The site on this target, the mRNA interferase RelE/StbE from Actinopolyspora, poses a mixed chemical problem. Its strands present hydrophobic side chains beside polar backbone groups, while nearby helices and loops carry charges of both signs. A partner has to cover the greasy patches without stranding polar groups away from water. All structures here are modeled, and the effects on binding are estimates that no experiment has tested.

The target sequence is: MARYVIRWGEQADRTYNDLPPRLQKAVDKRLDELRVEPYTGTYDKGRDQWKAAFDGGIVMYTVGERMLLIDVLRITAL

We begin with this 75-residue minibinder as the current lead: DIEYLSDEEKKEIVNDYLAKIGRRFRYRAELFRGASKEEVIREALPAIRRYLAGEPLTERETSALYYFYTEILAQ

Structure prediction before any mutation:
Amino acid sequence: MARYVIRWGEQADRTYNDLPPRLQKAVDKRLDELRVEPYTGTYDKGRDQWKAAFDGGIVMYTVGERMLLIDVLRITAL
Amino acid sequence: DIEYLSDEEKKEIVNDYLAKIGRRFRYRAELFRGASKEEVIREALPAIRRYLAGEPLTERETSALYYFYTEILAQ
Repeated sequence: MARYVIRWGEQADRTYNDLPPRLQKAVDKRLDELRVEPYTGTYDKGRDQWKAAFDGGIVMYTVGERMLLIDVLRITAL
Repeated sequence: DIEYLSDEEKKEIVNDYLAKIGRRFRYRAELFRGASKEEVIREALPAIRRYLAGEPLTERETSALYYFYTEILAQ
């Protein structure tokens, strides 16, 4: 069951919209998982941020437990 | 009616809605870009009332709830 709300950073939103459909689906699938279990990604101590792999890239995000928000900061297609 | 709801109660209601519709919402995020708090609240409170009544919400109403949640309640 989804619990967290995705808040799209402006740059991440633009990157997502420019991705081909296959990569958009991969991002969607990973974000759906993160909304239920946000800490299944890898913590980046240096940036105090999280990252999670999807099939074709990495999403960088933060988790706000007070408001149940996942802020998607960056999407990097590899 | 909704004036009896605390900010925490409003947060829970709006979270329930936004969690269900997630990705669709981002298409309309720009509808309230630059809007004042008063403008967002004026649109969001009636939208909460509609949601509680079981009514479907428009894209504009959903955008108002998104901005209310992410920019006002998240303060």

The first step puts tyrosine in place of Arg24, in a binder loop. Predicted binding strength seems higher than for the current lead. Neither side chain touches the target steadily, but the neighboring binder residue Phe25 gains contact with target Ile6. The benefit may therefore be indirect, through how the loop settles. Tyr24 is carried forward.

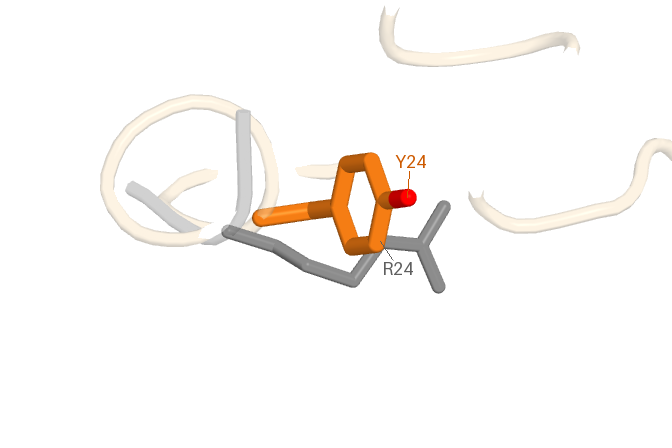
Tyrosine in place of binder Arg24, with the old side chain gray and the new one orange; target residues, blue in the close-ups, are too distant to appear here. Dashes in these pictures mark polar contacts in a single prediction; a bond that most other predictions lack is treated as absent in the text.

Next comes valine in place of Tyr69, in the binder's third helix. The short version: likely much worse binding. Tyrosine lies against target Val5, Met67 and Leu69 and hydrogen-bonds to the Met67 backbone. With valine, no reliable bound arrangement emerges, plausibly because it lacks both the reach and the hydroxyl.

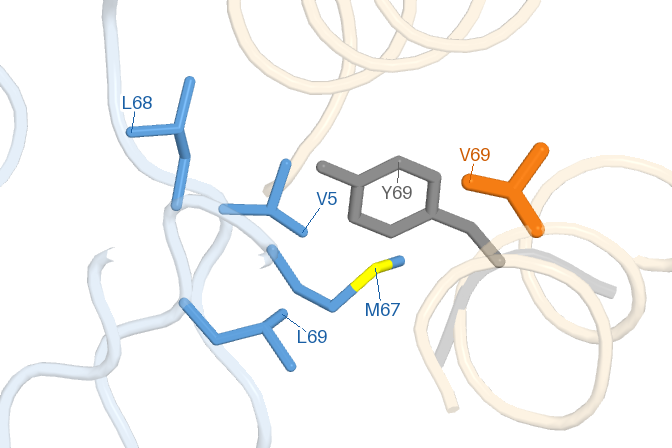
Valine in place of binder Tyr69, overlaid on the earlier pose, with target Val5, Met67, Leu68 and Leu69.

With tryptophan in place of Arg26, in the binder loop, predicted affinity is neither appreciably gained nor lost. Arginine rests on target Trp8 and Tyr16, whereas tryptophan meets Ile6 and Arg35. One patch seems to be traded for another of similar value, and we keep arginine.

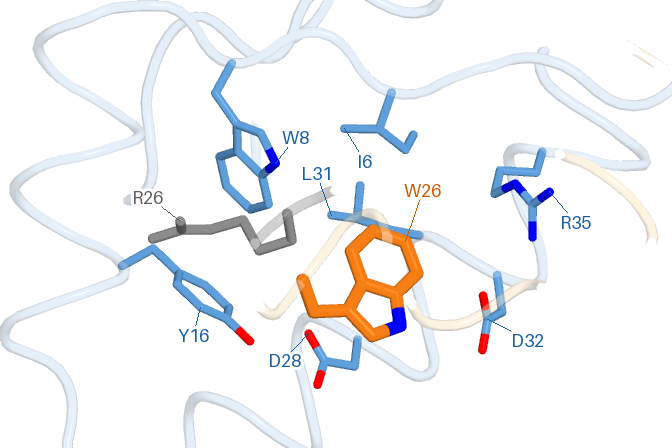
Tryptophan in place of binder Arg26, with target residues including Ile6, Trp8, Tyr16 and Arg35.

Now take aspartate in place of Lys11, in the binder's first helix. By the model's reckoning, this is a far weaker binder than the current lead. Lysine lays its chain along target Met67 and donates a hydrogen bond to the backbone of target Arg66. Aspartate is short and cannot donate that bond, which may explain why the complex becomes uncertain.

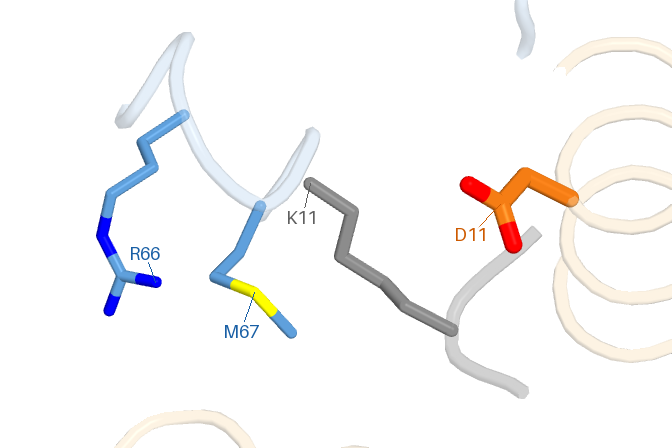
Aspartate in place of binder Lys11, overlaid on the earlier pose, with target Arg66 and Met67.

Glutamine in place of Ala19, in the same helix, is predicted to favor binding. Alanine offers only a backbone hydrogen bond to target Arg35. Glutamine contacts target Arg3 and hydrogen-bonds to both Arg35 and the backbone of target Tyr4. An amide can donate and accept, which probably suits this polar edge. Gln19 joins the current lead.

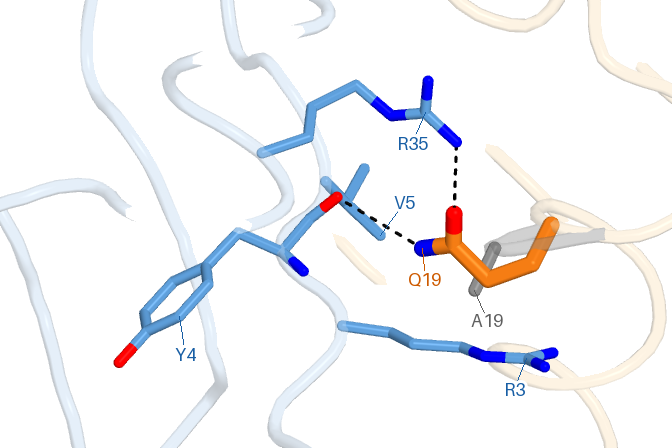
Glutamine in place of binder Ala19, with target Arg3, Tyr4, Val5 and Arg35.

For arginine in place of the binder's Lys11, modeled binding strength seems lower than for the current lead. Contact with target Met67 survives, but the hydrogen bond to the target's Arg66 backbone does not. Positive charge alone is apparently insufficient, and the shape of the tip matters too.

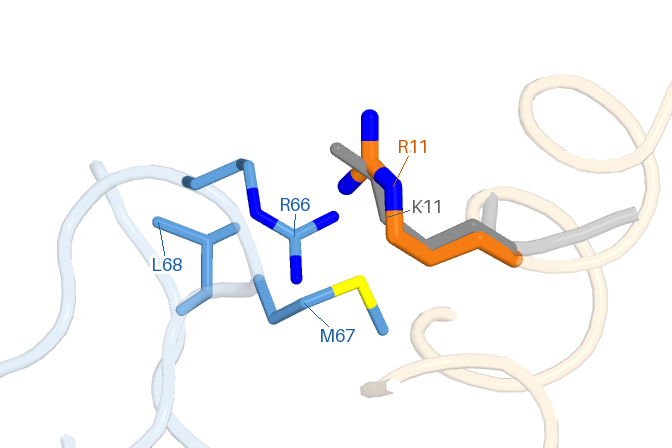
Arginine in place of binder Lys11, with target Arg66, Met67 and Leu68.

The following step is glutamate in place of the binder's Lys11. In short, expect much worse binding. The model finds no convincing pose to replace the one in which lysine meets target Arg66 and Met67. Glutamate is longer than aspartate, but its carboxylate is presumably just as ill suited to a backbone carbonyl.

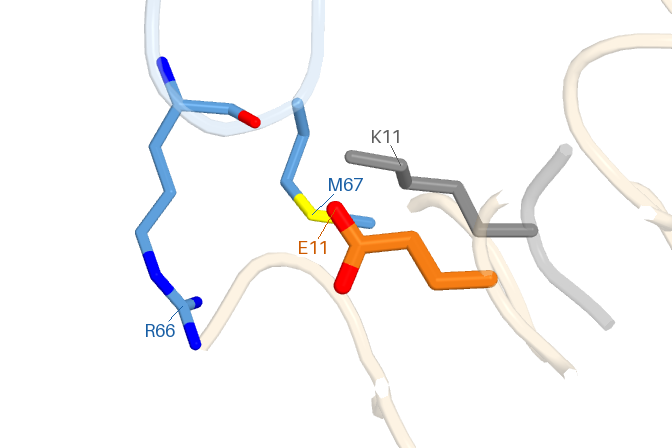
Glutamate in place of binder Lys11, with target Arg66 and Met67.

As a result of methionine in place of Leu73, in the binder's third helix, computed affinity hardly moves. Both side chains only graze target Arg66 and Met67, though binder Phe25 loses its contacts with target Ile6 and Arg35. A flexible hydrophobic substitute appears tolerable, and leucine stays.

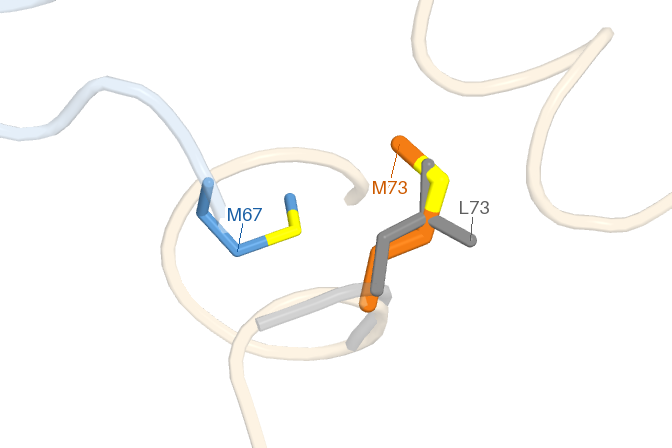
Methionine in place of binder Leu73, with target Met67.

Asparagine in place of the binder's Leu73 makes, by the model's reckoning, a much weaker binder, with no dependable pose. Leucine's light touch on target Arg66 and Met67 hardly explains so large a drop. Asparagine is polar and a poor helix former, so it may unsettle the binder itself.

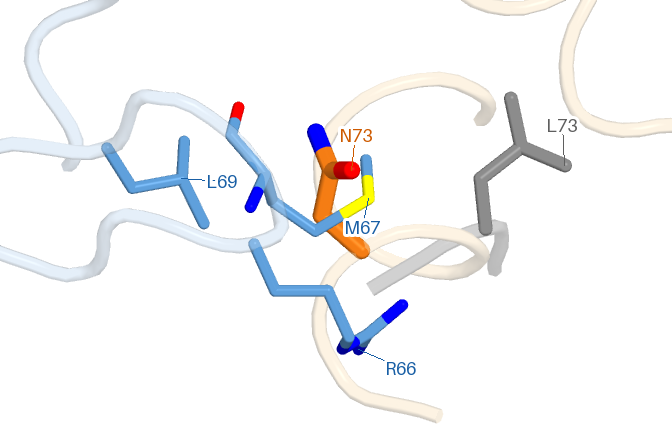
Asparagine in place of binder Leu73, overlaid on the earlier pose, with target Arg66, Met67 and Leu69.

Aspartate in place of Phe25, in the binder loop, favors binding in the prediction. Phenylalanine spreads across target Ile6, Leu31, Asp32 and Arg35, and its backbone hydrogen-bonds to target Trp8. Aspartate touches Ile6 and Trp8 and forms its own hydrogen bond to Trp8, while binder Arg23 gains contact with target Arg35. A small acceptor may fit better than a broad ring, partly by making room for its neighbor. We carry Asp25 forward.

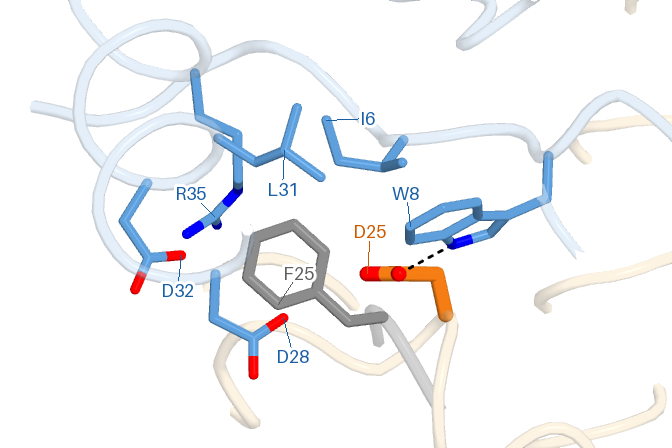
Aspartate in place of binder Phe25, with target residues including Ile6, Trp8, Leu31 and Arg35.

With tryptophan in place of the binder's Tyr69, predicted binding strength seems far below that of the current lead. No trustworthy complex is obtained. Since both a smaller and a larger residue fare badly, tyrosine probably supplies a particular fit over target Val5, Met67 and Leu69, together with its bond to the Met67 backbone.

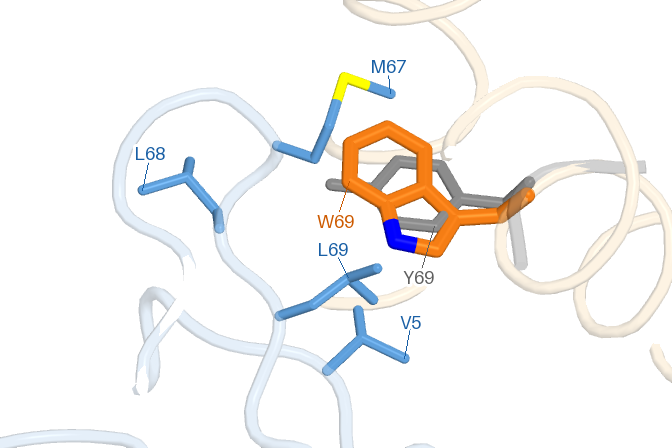
Tryptophan in place of binder Tyr69, with target Val5, Met67, Leu68 and Leu69.

Consider asparagine in place of Tyr66, also in the binder's third helix. The brief answer is likely much worse binding. Tyrosine covers target Val5 and hydrogen-bonds to the backbone of target Ile6, while asparagine, presumably too short, makes no lasting contact. Binder Asp25 also loses its bond to target Trp8 and sits near the like charge of target Asp28.

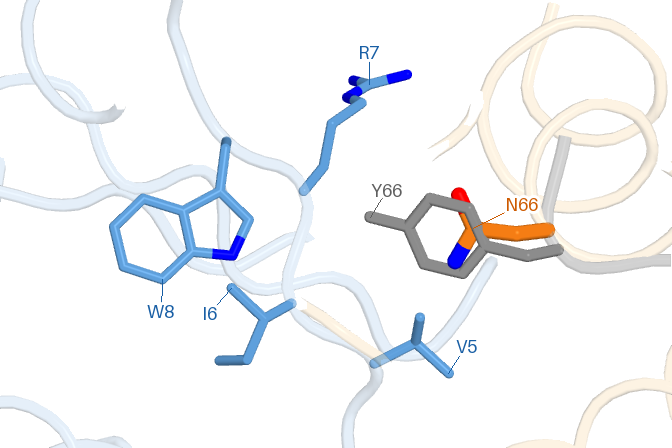
Asparagine in place of binder Tyr66, with target Val5, Ile6, Arg7 and Trp8.

With isoleucine in place of the binder's Leu73, a great deal of predicted affinity is lost. Both contact target Met67 in this background, so the local contacts offer no explanation. Farther away, binder Tyr24 gains contacts, but binder Arg23 loses its salt bridge to target Asp32 and binder Arg26 leaves target Tyr16. Branching close to the helix backbone may shift how the binder sits.

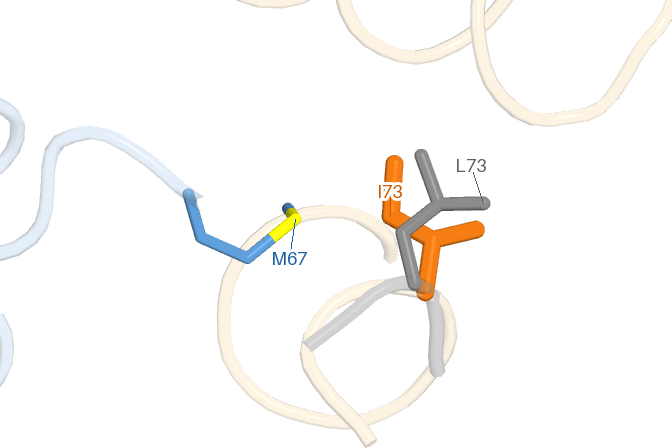
Isoleucine in place of binder Leu73, with target Met67.

Methionine in place of the binder's Arg26 is reckoned by the model a weaker binder than the current lead. The side chain leaves target Tyr16 for Ile6, Asp28 and Leu31, and binder Asp25 loses its hold on target Trp8. Tryptophan was tolerated here before Asp25 arrived, so the cost may lie in disturbing that neighbor more than in losing a charge.

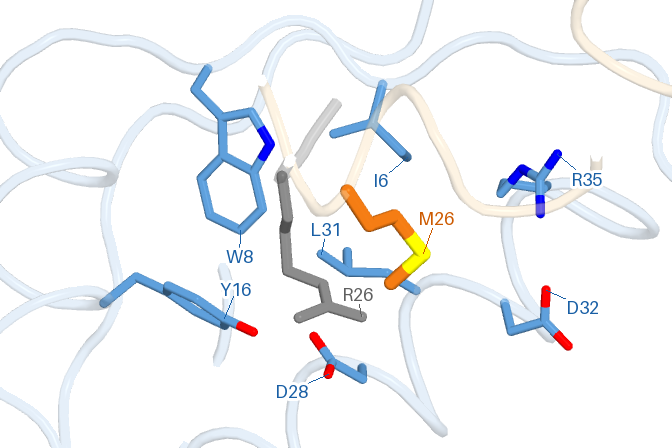
Methionine in place of binder Arg26, with target residues including Ile6, Trp8, Tyr16, Asp28 and Leu31.

Tryptophan in place of the binder's Lys11 is predicted to disfavor binding strongly. The ring touches target Met67 and Leu68 but gives up the bond to the target's Arg66 backbone. Along the same helix, binder Asn15 and Gln19 lose hydrogen bonds to target Arg3, Tyr4 and Arg35, suggesting that the bulk displaces the helix.

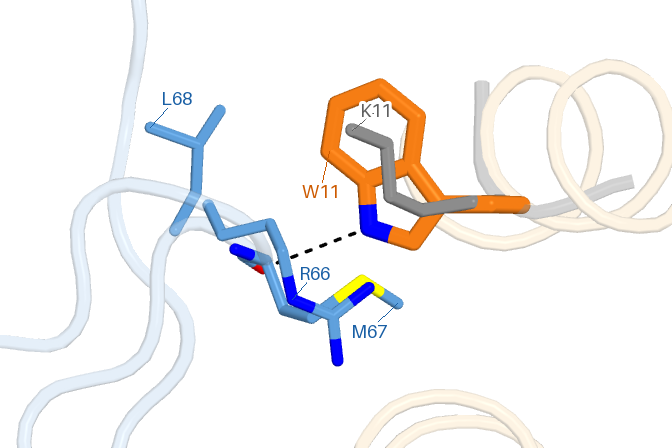
Tryptophan in place of binder Lys11, with target Arg66, Met67 and Leu68.

For histidine in place of Arg28, in the binder loop, modeled binding strength seems about level with the current lead. Arginine forms a salt bridge with target Asp13, whereas histidine has no persistent partner. That ion pair apparently contributes little, perhaps because water competes for it. The swap is not kept.

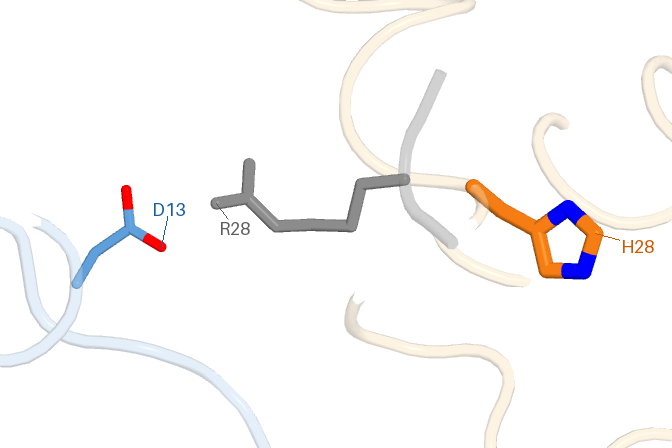
Histidine in place of binder Arg28, with target Asp13.

The best design overall combines Gln19, Tyr24 and Asp25. It is predicted to bind far better than the start, with a confidently modeled interface.

Its sequence is: DIEYLSDEEKKEIVNDYLQKIGRYDRYRAELFRGASKEEVIREALPAIRRYLAGEPLTERETSALYYFYTEILAQ

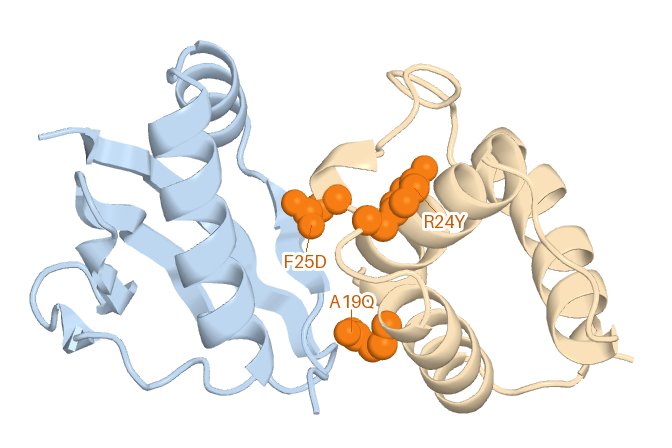
The final complex, with the target pale blue, the binder pale orange and the side chains that differ from the start shown as orange spheres.

What does this target want? The predictions favor side chains that cover hydrophobic surface while hydrogen-bonding to the target's backbone. On the binder, that means tyrosines at 66 and 69, over target Val5 and Met67, and lysine at 11, reaching the backbone of target Arg66. They also favor glutamine at binder position 19 for the polar edge around target Tyr4 and Arg35, and aspartate at 25 for target Trp8. Binder position 73 does best with leucine or methionine, tyrosine at 24 seems to help indirectly, and 26 and 28 each tolerate some change.

The models argue against acidic or bulkier residues at binder position 11, shortening either of the two anchoring tyrosines, tryptophan at 69, asparagine or isoleucine at 73, and methionine at 26 beside Asp25.